Our target is a TIGR02647 family protein, or possibly just one domain of it. The site we care about is a stretch of loop and the helical surface beside it, and our binder is a nanobody. Nothing here has been tested at the bench: the structures and the effects on binding are all computed.

Here is the target: MSLTPELVAELEILALFNLDSSQEGLKIHQTAAPKAIAAAQRLFDKELITQNDGGYLTSLGRDAAQHVQTLLTILTVQETA

And here is the starting nanobody: QVQLVESGGGMVQPGGSLRLSCAASGFTFSDYAMSWVRRAPGKGPEWVSTIFVDEGIISYADSVKGRFTISRDNAKNTLYLQMNSLKPEDTALYYCARGAGPQREEILDHWGQGTQVTVSS

The predicted pose of the binder on its target:
Amino acid sequence: MSLTPELVAELEILALFNLDSSQEGLKIHQTAAPKAIAAAQRLFDKELITQNDGGYLTSLGRDAAQHVQTLLTILTVQETA
Amino acid sequence: QVQLVESGGGMVQPGGSLRLSCAASGFTFSDYAMSWVRRAPGKGPEWVSTIFVDEGIISYADSVKGRFTISRDNAKNTLYLQMNSLKPEDTALYYCARGAGPQREEILDHWGQGTQVTVSS
């Protein structure tokens, strides 16, 4: 298993959602980078977001986004105590 | 040193419009997600909108969707909030805030001093 550019783009979008609120959606406009537009379509096809240009996380999408954001928090070293 | 300076606030009647600006300096503006957050009298901070490094990716709080438009001009290091159809409940001190690095945008590591918006009924 490798971390392809396509998977990275999908993970990057999942990382942008605010998991503290179900009222905060995301919109990927037609002016966004082509890789972001394509990644949003793949996330929609995988039933992780509610619309092909963003919308809200599905139940499965929220679970995936939580894992991505937790992993990024763990991997991001800010200081040592 | 990171500086964020908001301007464009004022008094307006319900249904009116205002455009807020935030001048950014001391960092590479185009590398950061930027947010507007507001604080109404007697309330805690309420997130309003975020525009990401890819400026075609945007989020809004449901309470302002369709009325407010966030934008950025990376050449001028400036963040904007166009506020239309203003309501008395939009009365607040509006802050420009910078998202932390490549991390999630919910971590806001620098804030401006705020600009007051008052919508009188």

Numbering runs sequentially along each chain and follows no antibody scheme. Every replacement is in the binder, and each variant is built on the running best and compared with it. At first that is the starting design, which the model cannot place on the target with confidence.

We begin in CDR2 with I57→Y. Without a reliable starting pose, we can't say what the isoleucine touches. The model predicts impaired binding to the target. The tyrosine variant has no reliable pose either, so contacts offer no explanation, and we keep I57.

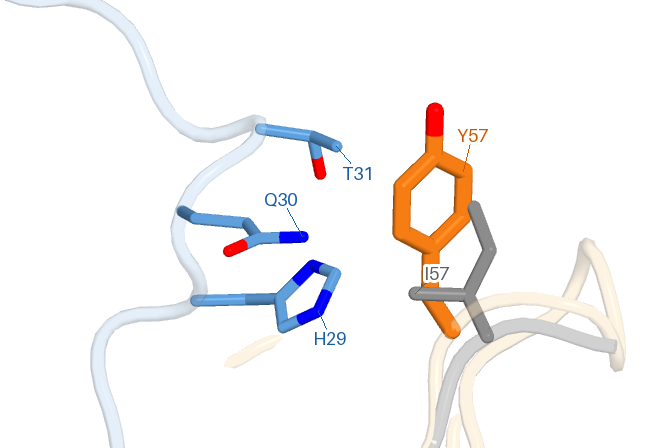
I57→Y, with the old binder laid onto the new pose: the old side chain is gray, the new one orange, and target H29, Q30 and T31 blue. The close-ups each come from a single predicted structure, whose polar contacts are dashed; the description keeps to bonds found in a majority of the models.

Two positions along, S59→M trades a small hydroxyl side chain, its partners also unknown, for a long, flexible, nonpolar one. This is predicted to reduce affinity. The placement stays uncertain, leaving no structural reason to offer, and serine stays.

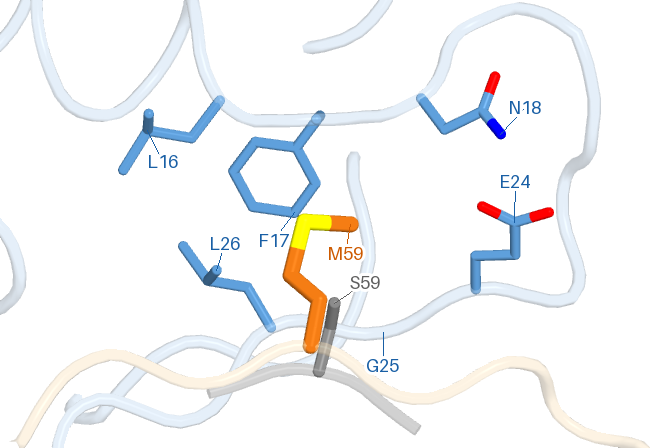
S59→M, with target L16, F17, N18, E24, G25 and L26.

Over in CDR3, E106→G removes an acidic side chain whose surroundings we can't yet see. Predicted affinity improves over the running best. The nanobody now takes a credible pose, although G106 itself makes no consistent contact with the target. Perhaps the glutamate's charge was getting in the way. We carry G106 forward.

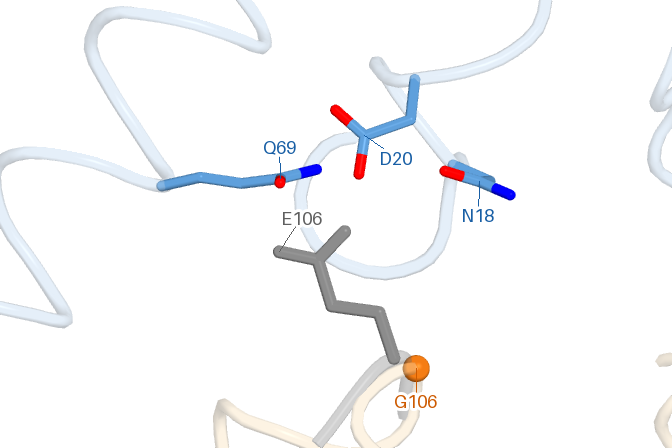
E106→G, with target N18, D20 and Q69.

R104→D reverses the charge of a CDR3 residue that only grazes target Q78. The model predicts greatly impaired binding, and the pose becomes unreliable. So faint a contact hardly explains that, though a new negative charge in this loop may be unwelcome. We keep arginine.

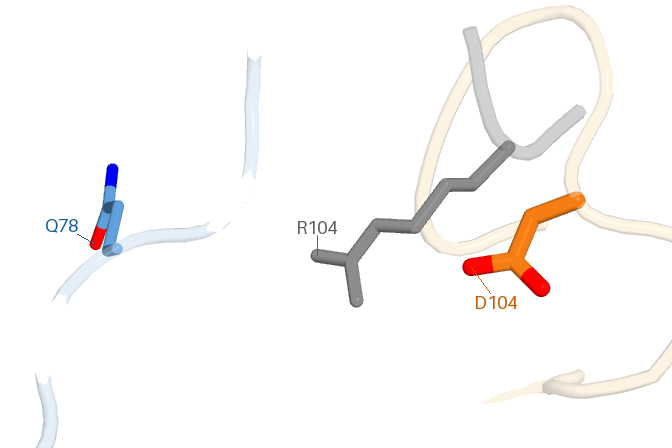
R104→D, with target Q78.

Now take F52→Y/D54→L/Q103→P. In CDR2, F52 rests against target L16 and L26, while D54 lies against target A32 and hydrogen-bonds to the backbone of A33. In CDR3, Q103 leans on target L72 and T76. The combination is computed to be strongly affinity-reducing, and no dependable pose remains. A leucine side chain cannot make the aspartate's hydrogen bond, but we can't single out one replacement, and none is kept.

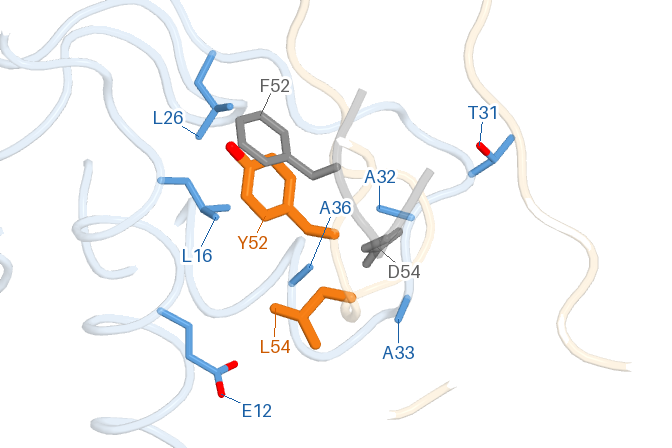
F52→Y/D54→L, with target E12, L16, L26, T31, A32, A33 and A36.

G56→D/I57→R/S59→I stays within CDR2. G56 shares a backbone hydrogen bond with target H29, I57 nestles among target L16, L26 and I28, and S59 touches that same L26. Predicted affinity falls far below the running best, and the model cannot settle on a placement. Putting arginine's charge into a nonpolar patch is one plausible cost, though the other replacements may contribute.

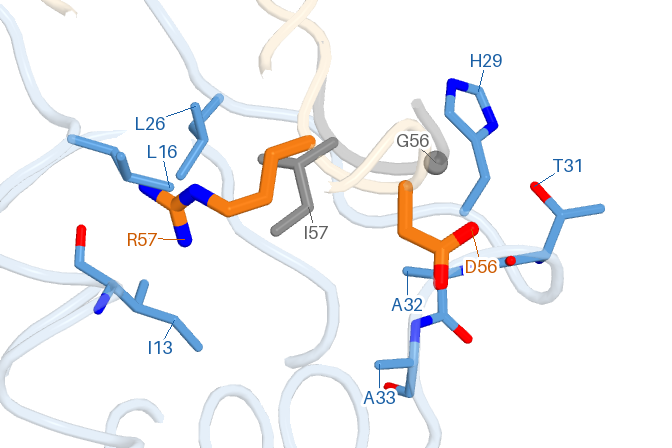
G56→D/I57→R, laid onto the earlier pose, with target I13, L16, L26, H29, T31, A32 and A33.

G56→D/I57→Y/E105→V alters the same glycine and isoleucine, along with a CDR3 glutamate that brushes target L16. The model predicts severely impaired binding, with no pose we can trust. Glycine may permit a backbone shape that aspartate resists, or tyrosine may crowd the leucines; this variant can't separate those possibilities.

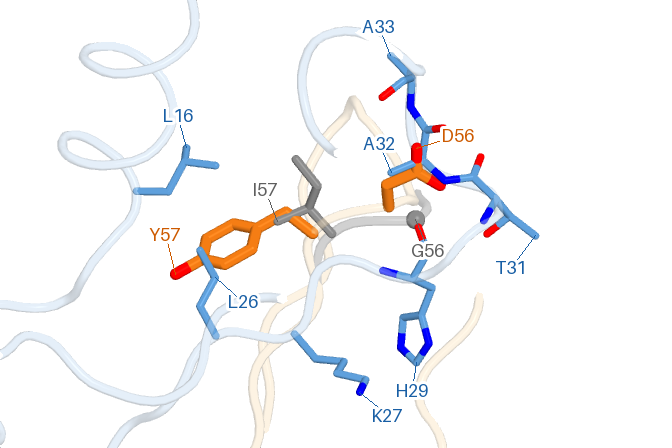
G56→D/I57→Y, laid onto the earlier pose, with target L16, L26, K27, H29, T31, A32 and A33.

I57→V/I58→T/Q103→H shortens the isoleucine in the nonpolar patch and swaps the glutamine beside target L72 and T76. It also changes I58, which pairs backbone to backbone with target K27 and lies against H29. The set is predicted to be affinity-reducing. With the pose uncertain, we can only suspect that valine fills the patch less well. Our running best still carries E106→G alone.

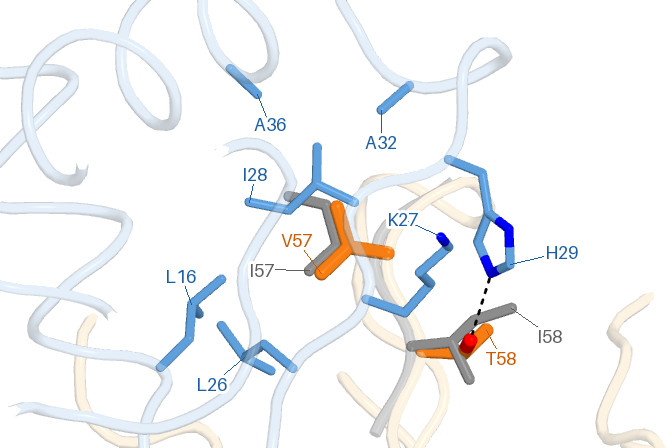
I57→V/I58→T, with target L16, L26, K27, I28, H29, A32 and A36.

What about I58→D by itself, putting an acid where isoleucine meets target K27 and H29? Computed affinity rises above the running best. Aspartate keeps the backbone bond to K27 and the packing on H29, and adds a hydrogen bond to that histidine. Elsewhere, the binder's framework K65 gains a hydrogen bond to target Y56. A polar partner seems to suit the histidine better than hydrocarbon does, and D58 goes forward.

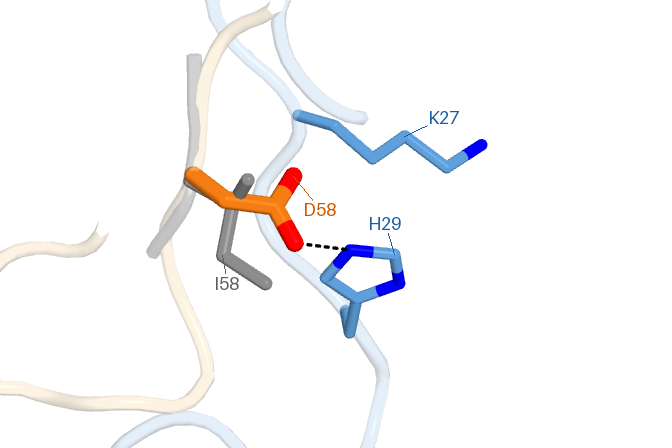
I58→D, with target K27 and H29.

F52→I replaces the ring lying on target L16 and L26 with a smaller, branched side chain. The model predicts much poorer binding and can no longer place the nanobody reliably. Being hydrophobic is apparently not enough here; the ring's reach and flat shape probably matter too.

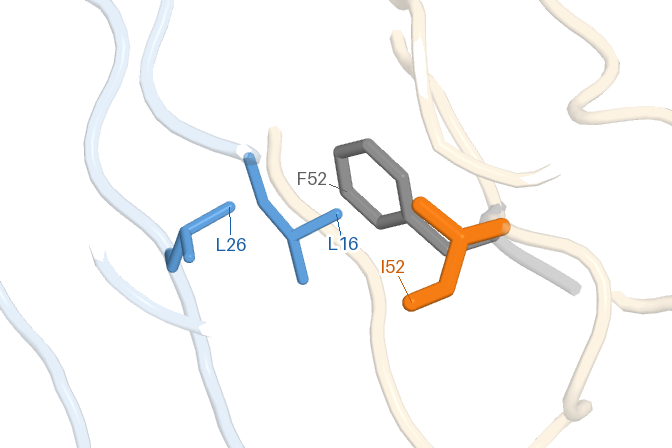
F52→I, laid onto the earlier pose, with target L16 and L26.

D54→E keeps the charge but lengthens the side chain that meets target A32 and the A33 backbone. It comes out as affinity-reducing in the prediction. Glutamate gives up those contacts and lies against target L16 instead, suggesting that one extra carbon carries the carboxylate past its hydrogen-bonding position.

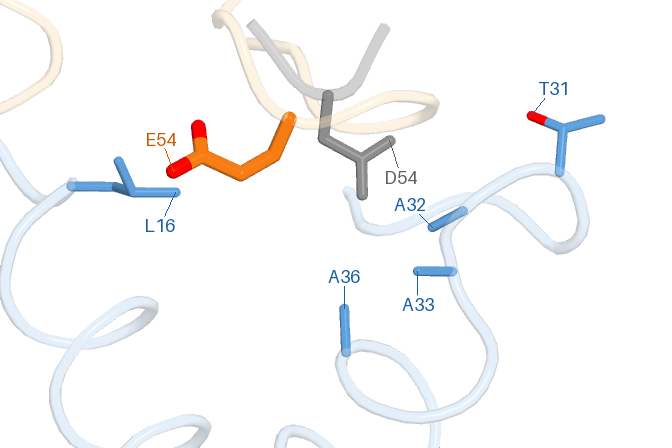
D54→E, with target L16, T31, A32, A33 and A36.

D58→N does the converse, keeping the size and removing the charge of the residue bonded to target K27 and H29. Predicted affinity declines from the running best. Asparagine retains the hydrogen bonds, though it no longer packs against the histidine. With a lysine and a histidine nearby, the negative charge may itself be useful.

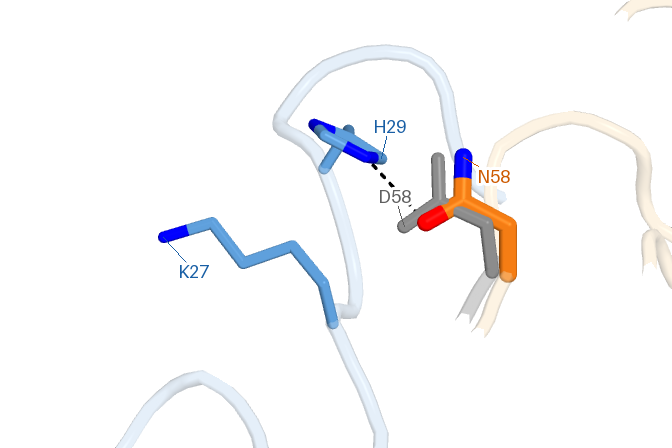
D58→N, with target K27 and H29.

D54→I puts a branched hydrocarbon where aspartate engages target A32 and A33. Modelled binding is badly impaired. The pose shifts, and isoleucine only skims target E12, L16 and A36. Those glancing contacts probably cannot make up for the lost hydrogen bond to the backbone.

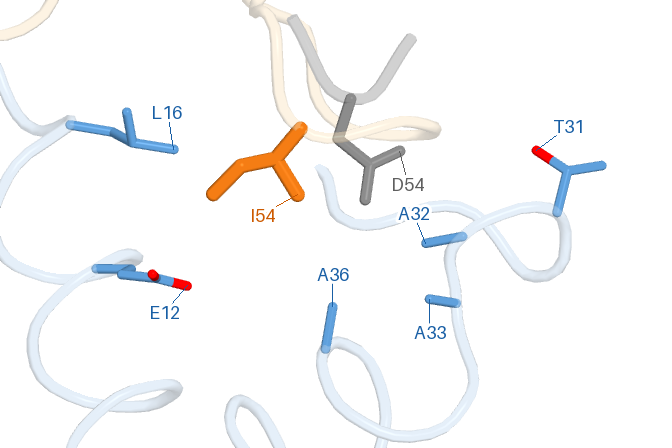
D54→I, with target E12, L16, T31, A32, A33 and A36.

With F52→N, a small polar amide replaces the ring on target L16 and L26. The prediction is a large loss of affinity, and no convincing pose emerges. Asparagine presumably offers the leucines too little nonpolar surface.

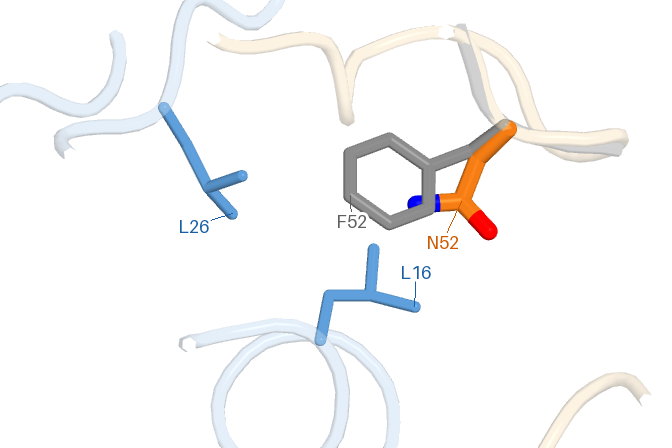
F52→N, laid onto the earlier pose, with target L16 and L26.

D54→G removes the side chain at target A32 and A33 altogether. Expected affinity drops far below the running best, and the placement becomes uncertain. Alongside glutamate and isoleucine, this suggests that aspartate supplies a specific interaction that making room cannot replace. We stay with I58→D/E106→G.

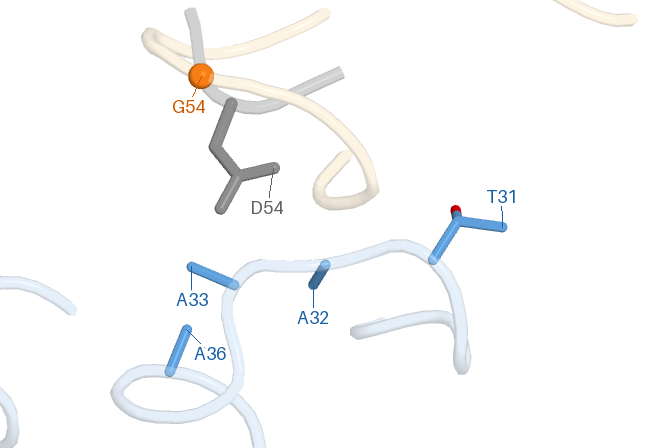
D54→G, with target T31, A32, A33 and A36.

Back in CDR3, consider Q103→S/E105→P/G106→V. At this point Q103 rests on target L72, E105 just reaches target L16, and G106 has no regular partner. The model predicts improved binding. S103 only brushes target A15, L72 and T76, but P105 now sits against target L16, V106 against L16 and N18, and the unchanged R104 against T73. Better nonpolar cover for L16 is a likely reason, and proline may stiffen the loop, but the credit belongs to the set. All three go forward.

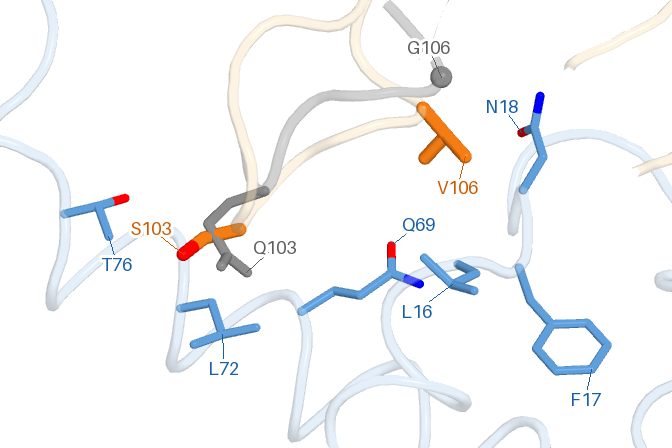
Q103→S/G106→V, with target L16, F17, N18, Q69, L72 and T76.

F52→M/R104→I/V106→E changes the ring on target L16 and L26, the arginine on T73, and the valine on L16 and N18. Together they are predicted to reduce affinity sharply. Methionine holds L16 but loses L26, neither I104 nor E106 keeps a stable contact, and the binder's framework D62 comes away from target Q23. The loss of packing is widespread, so the blame may be shared.

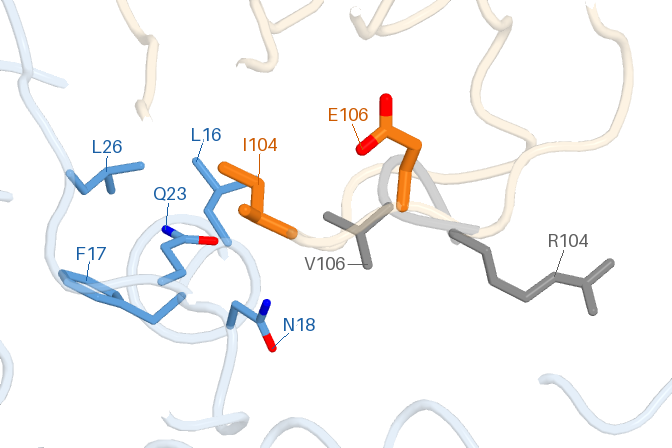
R104→I/V106→E, with the old binder laid onto the new pose, and target L16, F17, N18, Q23 and L26.

D58→I restores the starting residue where aspartate bonds to target K27 and H29. Computed affinity declines steeply from the running best. The backbone pairing survives and isoleucine lies against H29, but the hydrogen bond to the histidine goes, as does the one from binder K65 to target Y56. These polar links seem to matter with the remodelled CDR3 as well.

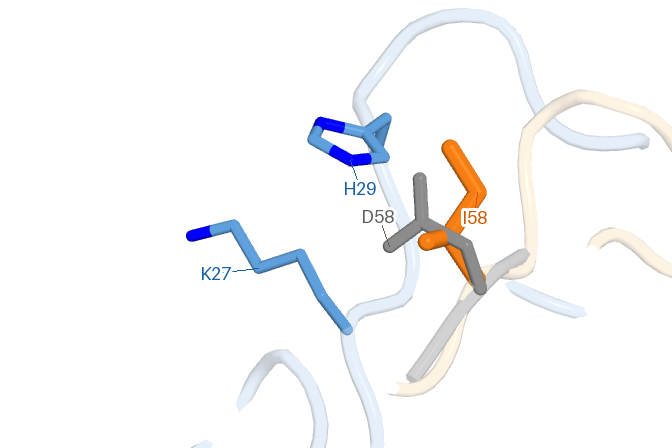
D58→I, with target K27 and H29.

F52→D puts a short acid in place of the ring against target L16 and L26. The model predicts impaired binding. Aspartate still touches L16 but misses L26, which fits the idea that phenylalanine bridges them. The contacts don't explain why this costs less than isoleucine or asparagine, though those variants have a different CDR3.

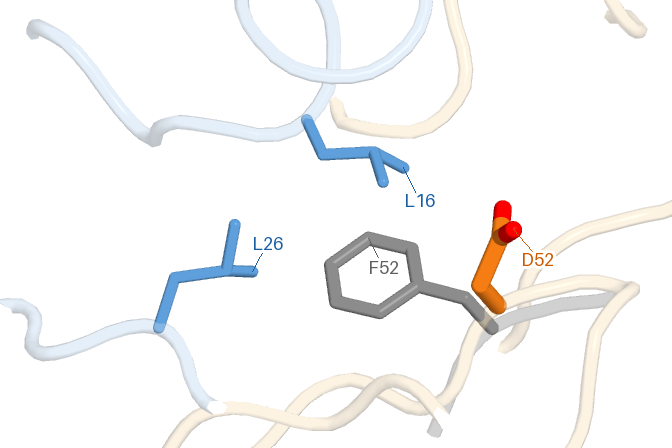
F52→D, with target L16 and L26.

So the best design overall is I58→D/Q103→S/E105→P/E106→V, with position 106 reaching valine by way of glycine. It is predicted to bind far better than the start, though confidence in its modelled interface is only moderate.

Here is its sequence: QVQLVESGGGMVQPGGSLRLSCAASGFTFSDYAMSWVRRAPGKGPEWVSTIFVDEGIDSYADSVKGRFTISRDNAKNTLYLQMNSLKPEDTALYYCARGAGPSRPVILDHWGQGTQVTVSS

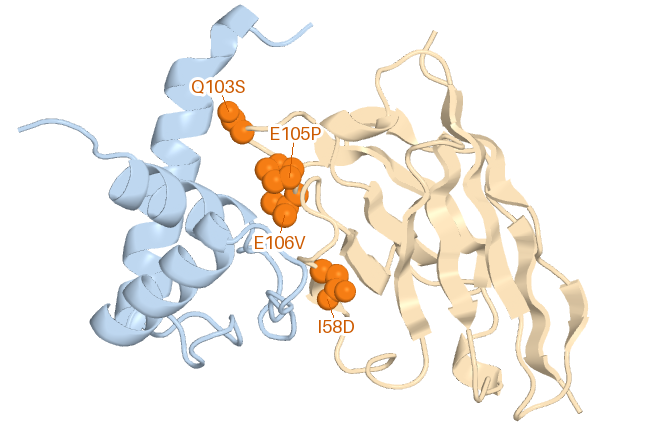
The whole final complex, with the target pale blue, the binder pale orange, and side chains that differ from the start as orange spheres.

What, then, does this target want? The predictions favor a CDR2 that runs along the target's loop, with the backbones of binder G56 and D58 bonded to target H29 and K27. They favor phenylalanine at 52 and isoleucine at 57 over target L16 and L26, with a small serine alongside at 59. They also favor aspartate at 54, sized to reach the target's A33 backbone, and at 58, to partner target H29. The framework helps at the edge, with W47 on target E24, D62 on target Q23, and D62 and K65 bonded to target Y56.

In CDR3, the predictions favor keeping arginine at 104, against target T73, and having compact nonpolar residues at 105 and 106 around target L16, with the caution that these arrive together with S103. They disfavor acids at 104 and 106, giving up the ring at 52, tyrosine at 57, a longer, nonpolar or absent side chain at 54, and losing the charge at 58.